Scientist: The target is a putative acetyltransferase from Vibrio.

Target sequence: MDTVITTLNDSDKDNVFDLLTDPGVMRFLGPRRALTLAEAEEWFESAQFEKDRFPFRCAKSGELVGFCGMKIIEGKRDFGYFIRKKFWGKGLAKQMCQLALSQLSRRYDLSTFHIFIAENNIASQKVAQSLGWVKQKPYQNDHESGHLYQIVQE

Starting binder: MSPREFLRKFRRYFNQLPREARREFFRLLREAASSEDDSELVREMARVIKRSFGPEEAEEFMELVREFLRYARSRDV

A model of the two together, with the target as the first chain:
Amino acid sequence: MDTVITTLNDSDKDNVFDLLTDPGVMRFLGPRRALTLAEAEEWFESAQFEKDRFPFRCAKSGELVGFCGMKIIEGKRDFGYFIRKKFWGKGLAKQMCQLALSQLSRRYDLSTFHIFIAENNIASQKVAQSLGWVKQKPYQNDHESGHLYQIVQE
Amino acid sequence: MSPREFLRKFRRYFNQLPREARREFFRLLREAASSEDDSELVREMARVIKRSFGPEEAEEFMELVREFLRYARSRDV
Repeated sequence: MDTVITTLNDSDKDNVFDLLTDPGVMRFLGPRRALTLAEAEEWFESAQFEKDRFPFRCAKSGELVGFCGMKIIEGKRDFGYFIRKKFWGKGLAKQMCQLALSQLSRRYDLSTFHIFIAENNIASQKVAQSLGWVKQKPYQNDHESGHLYQIVQE
Repeated sequence: MSPREFLRKFRRYFNQLPREARREFFRLLREAASSEDDSELVREMARVIKRSFGPEEAEEFMELVREFLRYARSRDV
């Protein structure tokens, strides 16, 4: 299955809500809880103006898959992804990271990206390993313990 | 003002911008939301807004721009 970087439009609103109100999707993101519909609506309105975090579409169906990219959070270049549950287990996380990082490498030194993966987030650890990101020292954020990972570029 | 309320008002003003001004404003806002130092970008947005709105509306829209930037930066997702 292939995915492509796209632009967010009003027809994507319900799929953004599907994504952000899913407690499984949000378990390791942001507040570590599903957003309310009101919060997801607010998120949707502001997300259209983010230049470094990309919406992704299924190349075949045109359906919104999720988001991947970088946002400044607490002064850090926080890199991550979130994918609607129906698209899990299809190799899309790795593909989205590759496409997003290809775009971001034009503007940023990718080794400066802050990539935190919780100790019990096994799926994301496997994605990081498949991308060749280097596991760093243990790290504790405000929510949980895990490790930082670093993107290595030549 | 709640995020829902100010975002609704923000979108209303944004959609009232003429097409050329709206495109320029959109570019500036996206840069400002991603920058650590947005002071020059905010001044450029103010110039775009003042060309398109009367003084009262321009001041209100600029207040909403500042609220938008604070909101966008405060999100943890």

Colleague: Every structure and binding outcome here is a computational prediction, not a measurement.

Scientist: The first mutant has F26K and A72I. Binder F26 rests against target F49, and binder A72 makes a backbone hydrogen bond to target K71. Does it bind less well than the starting design?

Colleague: No, it is predicted to bind better, and becomes the running best. K26 still touches target F49 and hydrogen-bonds to Q48. I72 keeps the backbone bond and adds contact with target E50. Either longer reach could help, though binder Y71 loosens its hold.

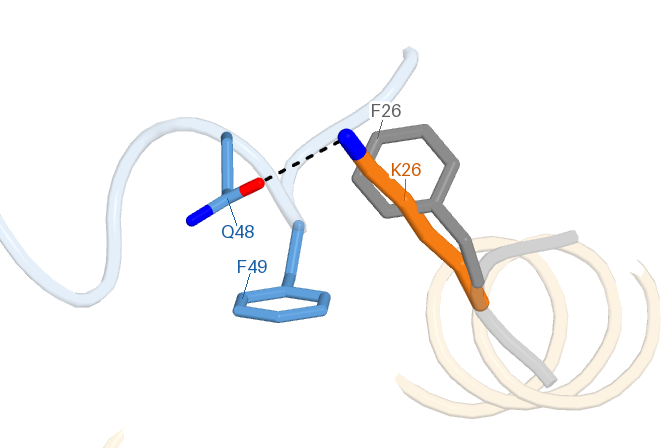
F26K beside target Q48 and F49, with the old side chain gray, the new one orange and target residues blue. In every panel, a dashed line is a polar contact in that particular model; a bond that most other predictions lack is treated as absent in the text.

Scientist: Binder F68 lies against target S46 and F49, while Y71 now only grazes E42, W43 and S46. Do F68W and Y71S weaken the interaction?

Colleague: Yes, greatly, in the prediction. W68 keeps the same partners, but S71 has no stable contact, and binder F10 and F14 leave target F49. The larger ring may disturb that aromatic cluster.

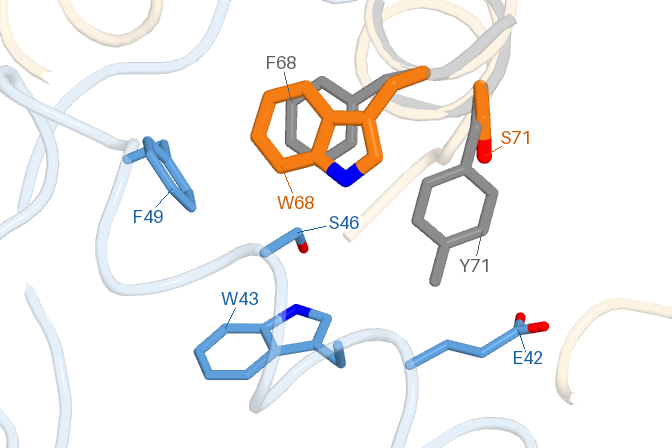
F68W and Y71S with target E42, W43, S46 and F49.

Scientist: Now R30E, F68I and D76Y. Binder R30 hydrogen-bonds to target Q48's backbone and touches F49 and K51; F68 touches S46 and F49, and D76 touches G30. Which binds more tightly, this mutant or the running best?

Colleague: The running best, by a wide predicted margin. Y76 gains target I73 and E74, but E30 loses the hydrogen bond and I68 loses its contacts. Isoleucine may be too short to replace the ring.

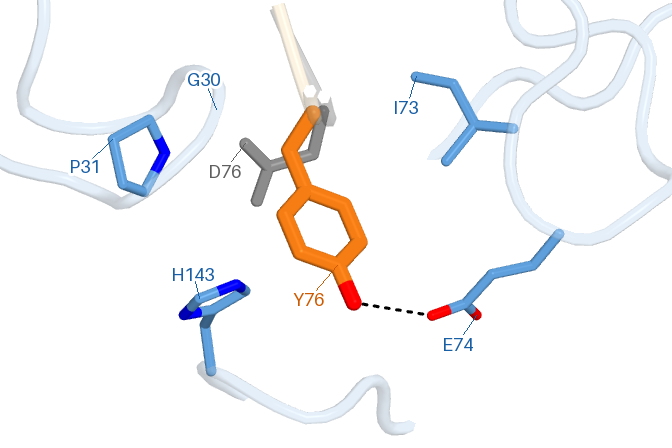
D76Y with target G30, P31, I73, E74 and H143.

Scientist: Binder S34 touches target K51, and F68 sits against S46 and F49. Do S34V and F68Q improve complementarity?

Colleague: No, predicted binding is far worse, and the binder cannot be placed reliably. A polar glutamine plausibly suits target F49 poorly, but valine could share the blame.

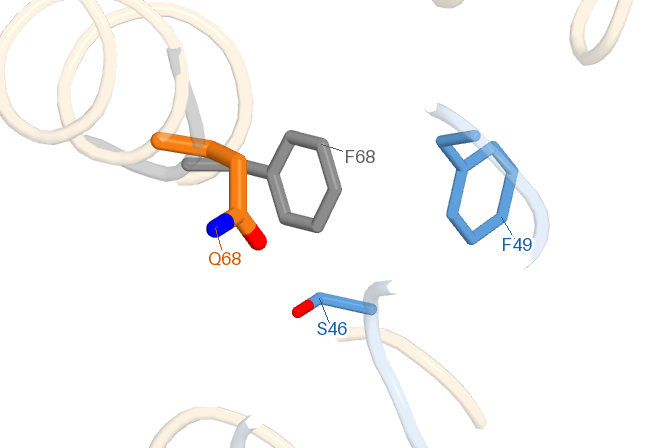
F68Q, overlaid on the earlier pose, with target S46 and F49.

Scientist: Binder L7 touches target E42, R11 forms a salt bridge with E45, and V77 touches L29 and hydrogen-bonds through its backbone to W43. After L7E, R11V and V77A, how well does it bind?

Colleague: Probably far less well, with no trustworthy predicted pose. An added acid facing the target's glutamates could be repelled, and alanine offers less nonpolar surface.

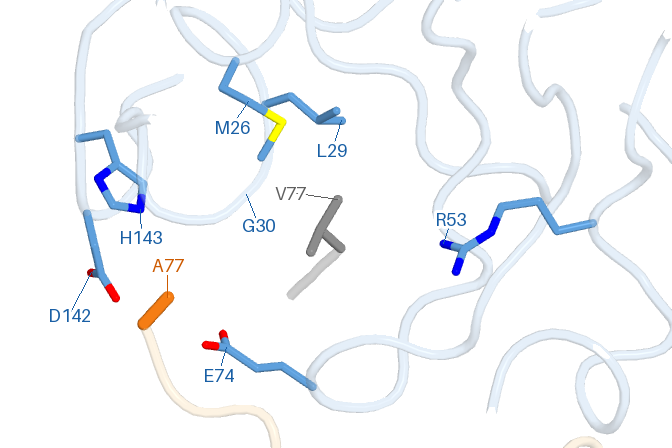
V77A, overlaid on the earlier pose, with target residues including M26, L29, G30 and R53.

Scientist: Next are R27D, R30G and E31D in the binder's second helix. R27 has no lasting contact, R30 contacts target Q48, F49 and K51, and E31 salt-bridges to K51. Does this mutant bind less well?

Colleague: No, it is predicted to bind better, and all three replacements carry forward. D27 pairs with target K51, and D31 with both K51 and R107. Binder S34 gains a hydrogen bond to target D52, while G30 hardly touches and K26 loses its contacts. Removing arginines and adding an acid probably suits this basic patch.

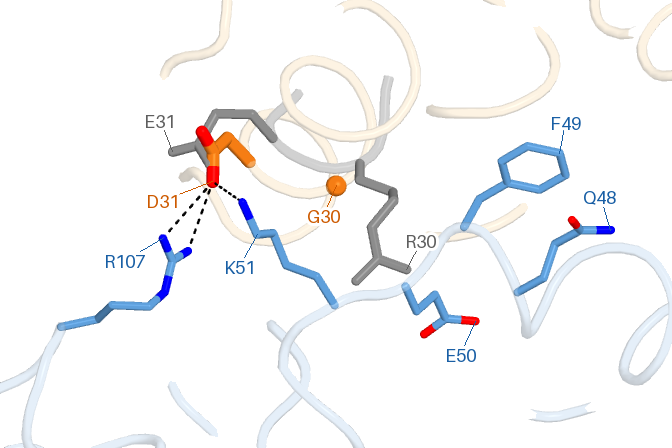
R30G and E31D with target Q48, F49, E50, K51 and R107.

Scientist: Binder D27 and D31 now hold those salt bridges to target K51 and R107. Do D27F and D31N weaken the interaction?

Colleague: Yes, the predicted interaction weakens. F27 only brushes target K51, and N31 touches it without a charge. Losing the salt bridges is the likely cost.

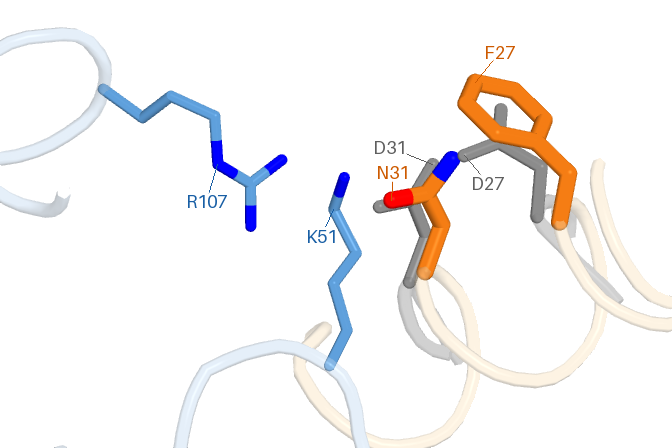
D31N and D27F with target K51 and R107.

Scientist: Binder Y71 skims target E42, W43 and S46, and D76 lies against G30 and P31. Which binds more tightly, the Y71T, D76Q mutant or the running best?

Colleague: The running best, as modelled. Q76 adds a hydrogen bond to target H143, but T71 makes no stable contact, and binder I72 and R75 both lose target E50. Those losses may outweigh the gain.

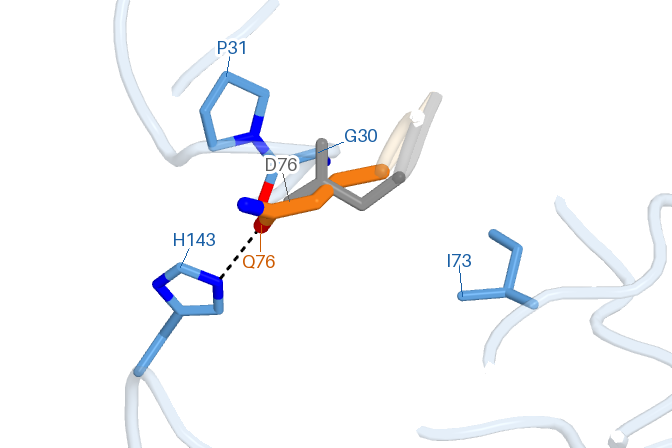
D76Q with target G30, P31, I73 and H143.

Scientist: Binder R11 pairs with target E45, and binder I72 touches E50 and bonds to K71 through its backbone. Do R11M and I72M improve the fit?

Colleague: No, predicted binding is about the same, so the running best stays. M72 keeps both contacts, and M11 trades the salt bridge for contact with target F49, which may compensate.

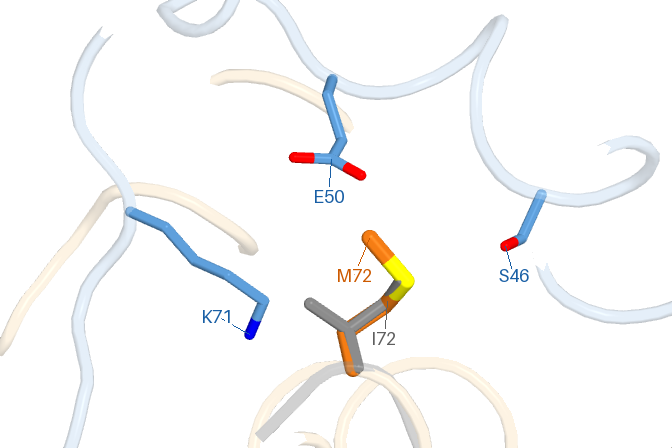
I72M with target S46, E50 and K71.

Scientist: Binder V77 now nestles against target M26, L29 and F82, its backbone bonded to W43, while Y71 grazes E42, W43 and S46. How does it bind after Y71V and V77R?

Colleague: Probably much less well; the prediction finds no dependable pose. A long, charged arginine seems ill suited to that nonpolar pocket, though losing the tyrosine ring may contribute.

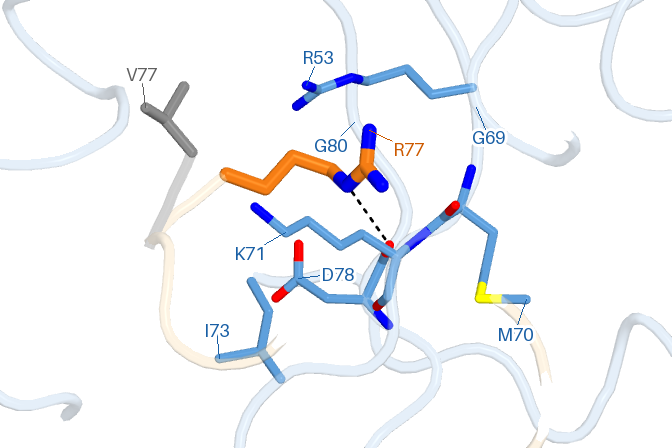
V77R with target residues including R53, M70, K71 and I73.

Scientist: Take R19D, D27S and Y71F. Binder R19 has no lasting contact, D27 pairs with target K51, and Y71 grazes E42, W43 and S46. Is binding poorer than for the running best?

Colleague: No, it is predicted to be comparable, and the running best stays. D19 makes no stable contact, S27 hydrogen-bonds to target K51, and F71 brushes E42 and S46. The binder's charge at 27 and hydroxyl at 71 both look dispensable.

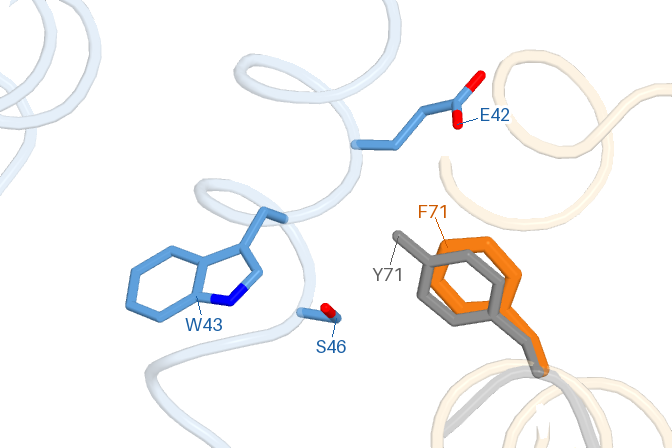
Y71F with target E42, W43 and S46.

Scientist: Binder L7 touches target E42, and F14 touches F49. R75 lies against W43, hydrogen-bonds to S46 and pairs with E50, near the like-charged R53 and K71. Do L7P, F14D and R75Q weaken the interaction?

Colleague: Yes, sharply, in the model. P7 shifts to target E45, and D14 loses F49. Q75 hydrogen-bonds to target S46 and K71 but gives up the salt bridge. Proline may also distort the first helix, so there are several suspects.

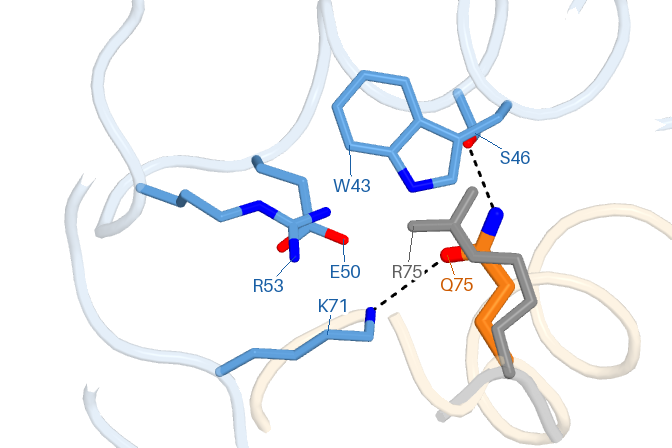
R75Q with target W43, S46, E50, R53 and K71.

Scientist: Binder D27 pairs with target K51, Y71 grazes the patch around S46, and V77 sits against M26, L29 and F82. Which binds more tightly, the D27E, Y71M, V77I mutant or the running best?

Colleague: The running best is predicted to. E27 keeps the salt bridge, M71 brushes target S46, and I77 keeps M26 and F82 but loses L29. These modest shifts give no clear explanation.

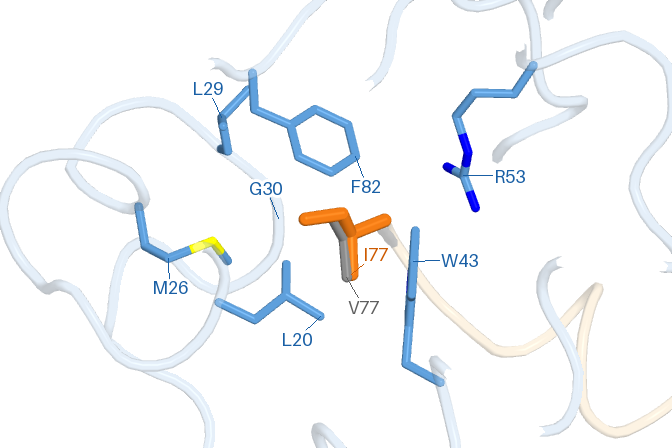
V77I with target residues including M26, L29, W43 and F82.

Scientist: Binder F14 touches target F49, D76 touches G30 and P31, and V77 occupies the pocket by F82. Do F14Y, D76R and V77R improve complementarity?

Colleague: No, computed binding worsens greatly. Y14 keeps target F49, but both arginines lose their old partners and merely skim the target near E74. The charged tail apparently cannot settle into the pocket.

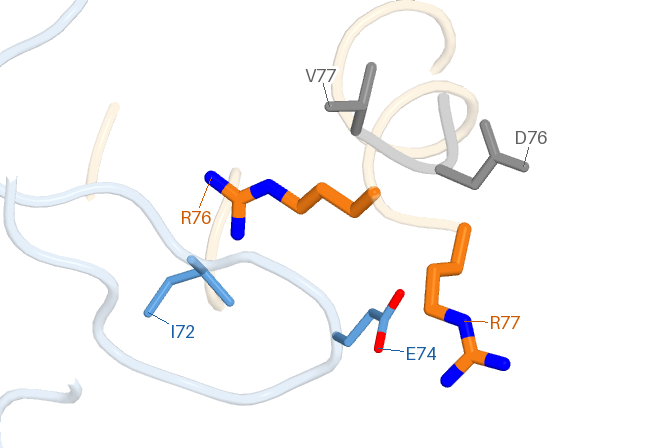
V77R and D76R with target I72 and E74, the old binder overlaid on the new pose.

Scientist: Binder F6 has no lasting contact, and E36, in a loop, just grazes target G75. After F6M and E36L, how well does it bind?

Colleague: Probably better, by the prediction, and this becomes the running best. L36 settles against target I72 and G75, while M6 still makes no stable contact. The new nonpolar contact is a plausible cause, though the replacements are not tested separately.

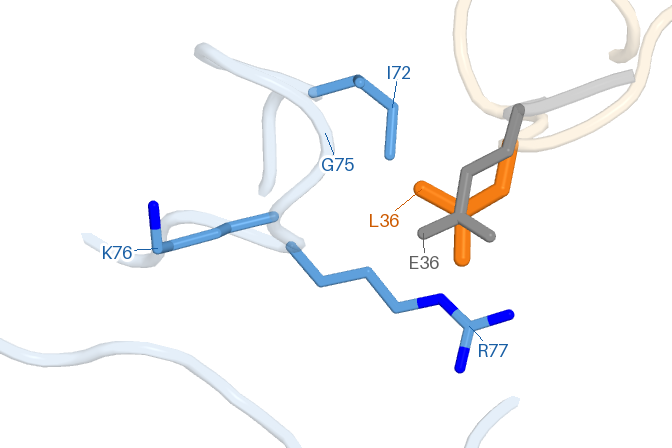
E36L with target I72, G75, K76 and R77.

Scientist: Binder F14 touches target F49, and D31 pairs with K51 and R107. With F14Q and D31E, does it bind less well?

Colleague: Yes, less well, as predicted. Q14 still touches target F49, but E31 loses both salt bridges and hardly reaches K51. Aspartate's shorter side chain may position the charge better, and the lost ring may also matter.

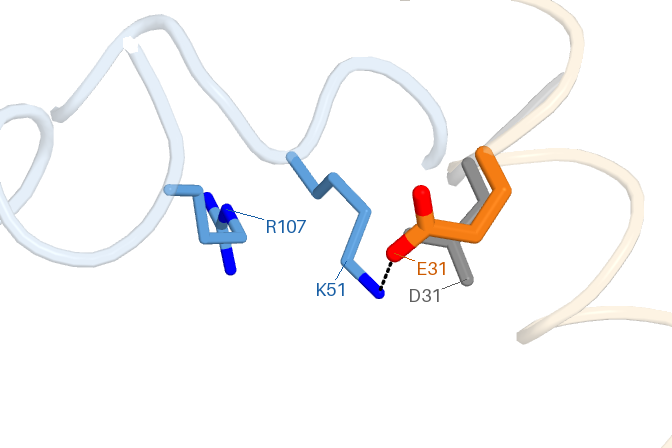
D31E with target K51 and R107.

Scientist: Which design is best overall?

Colleague: The one with F6M, F26K, R27D, R30G, E31D, E36L and A72I. It has a confidently modelled interface and is predicted to bind far better than the start.

Final binder: MSPREMLRKFRRYFNQLPREARREFKDLLGDAASSLDDSELVREMARVIKRSFGPEEAEEFMELVREFLRYIRSRDV

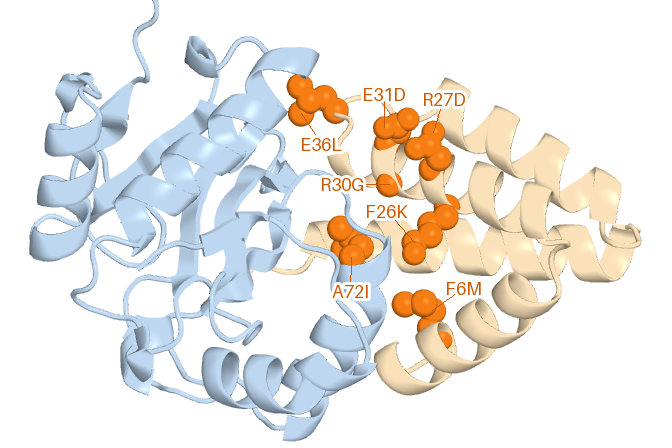
The final complex, with the target pale blue, the binder pale orange and side chains differing from the start as orange spheres.

Scientist: What does this target want from a binder?

Colleague: The predictions favor a largely nonpolar cradle for target F49, formed by binder F10, F14, L29 and F68. They favor aspartate at binder 31 for target K51 and R107, with aspartate or serine at 27. Leucine at binder 36 suits target I72, and isoleucine or methionine at binder 72 suits E50. In the binder's tail, they favor R75 paired with target E50, and valine at 77 against M26, L29 and F82.

They disfavor mutants that replace binder F14 or F68, remove the aromatic ring at 71, or put arginine at 77. Since every mutant combines replacements, these preferences for individual positions remain inferences.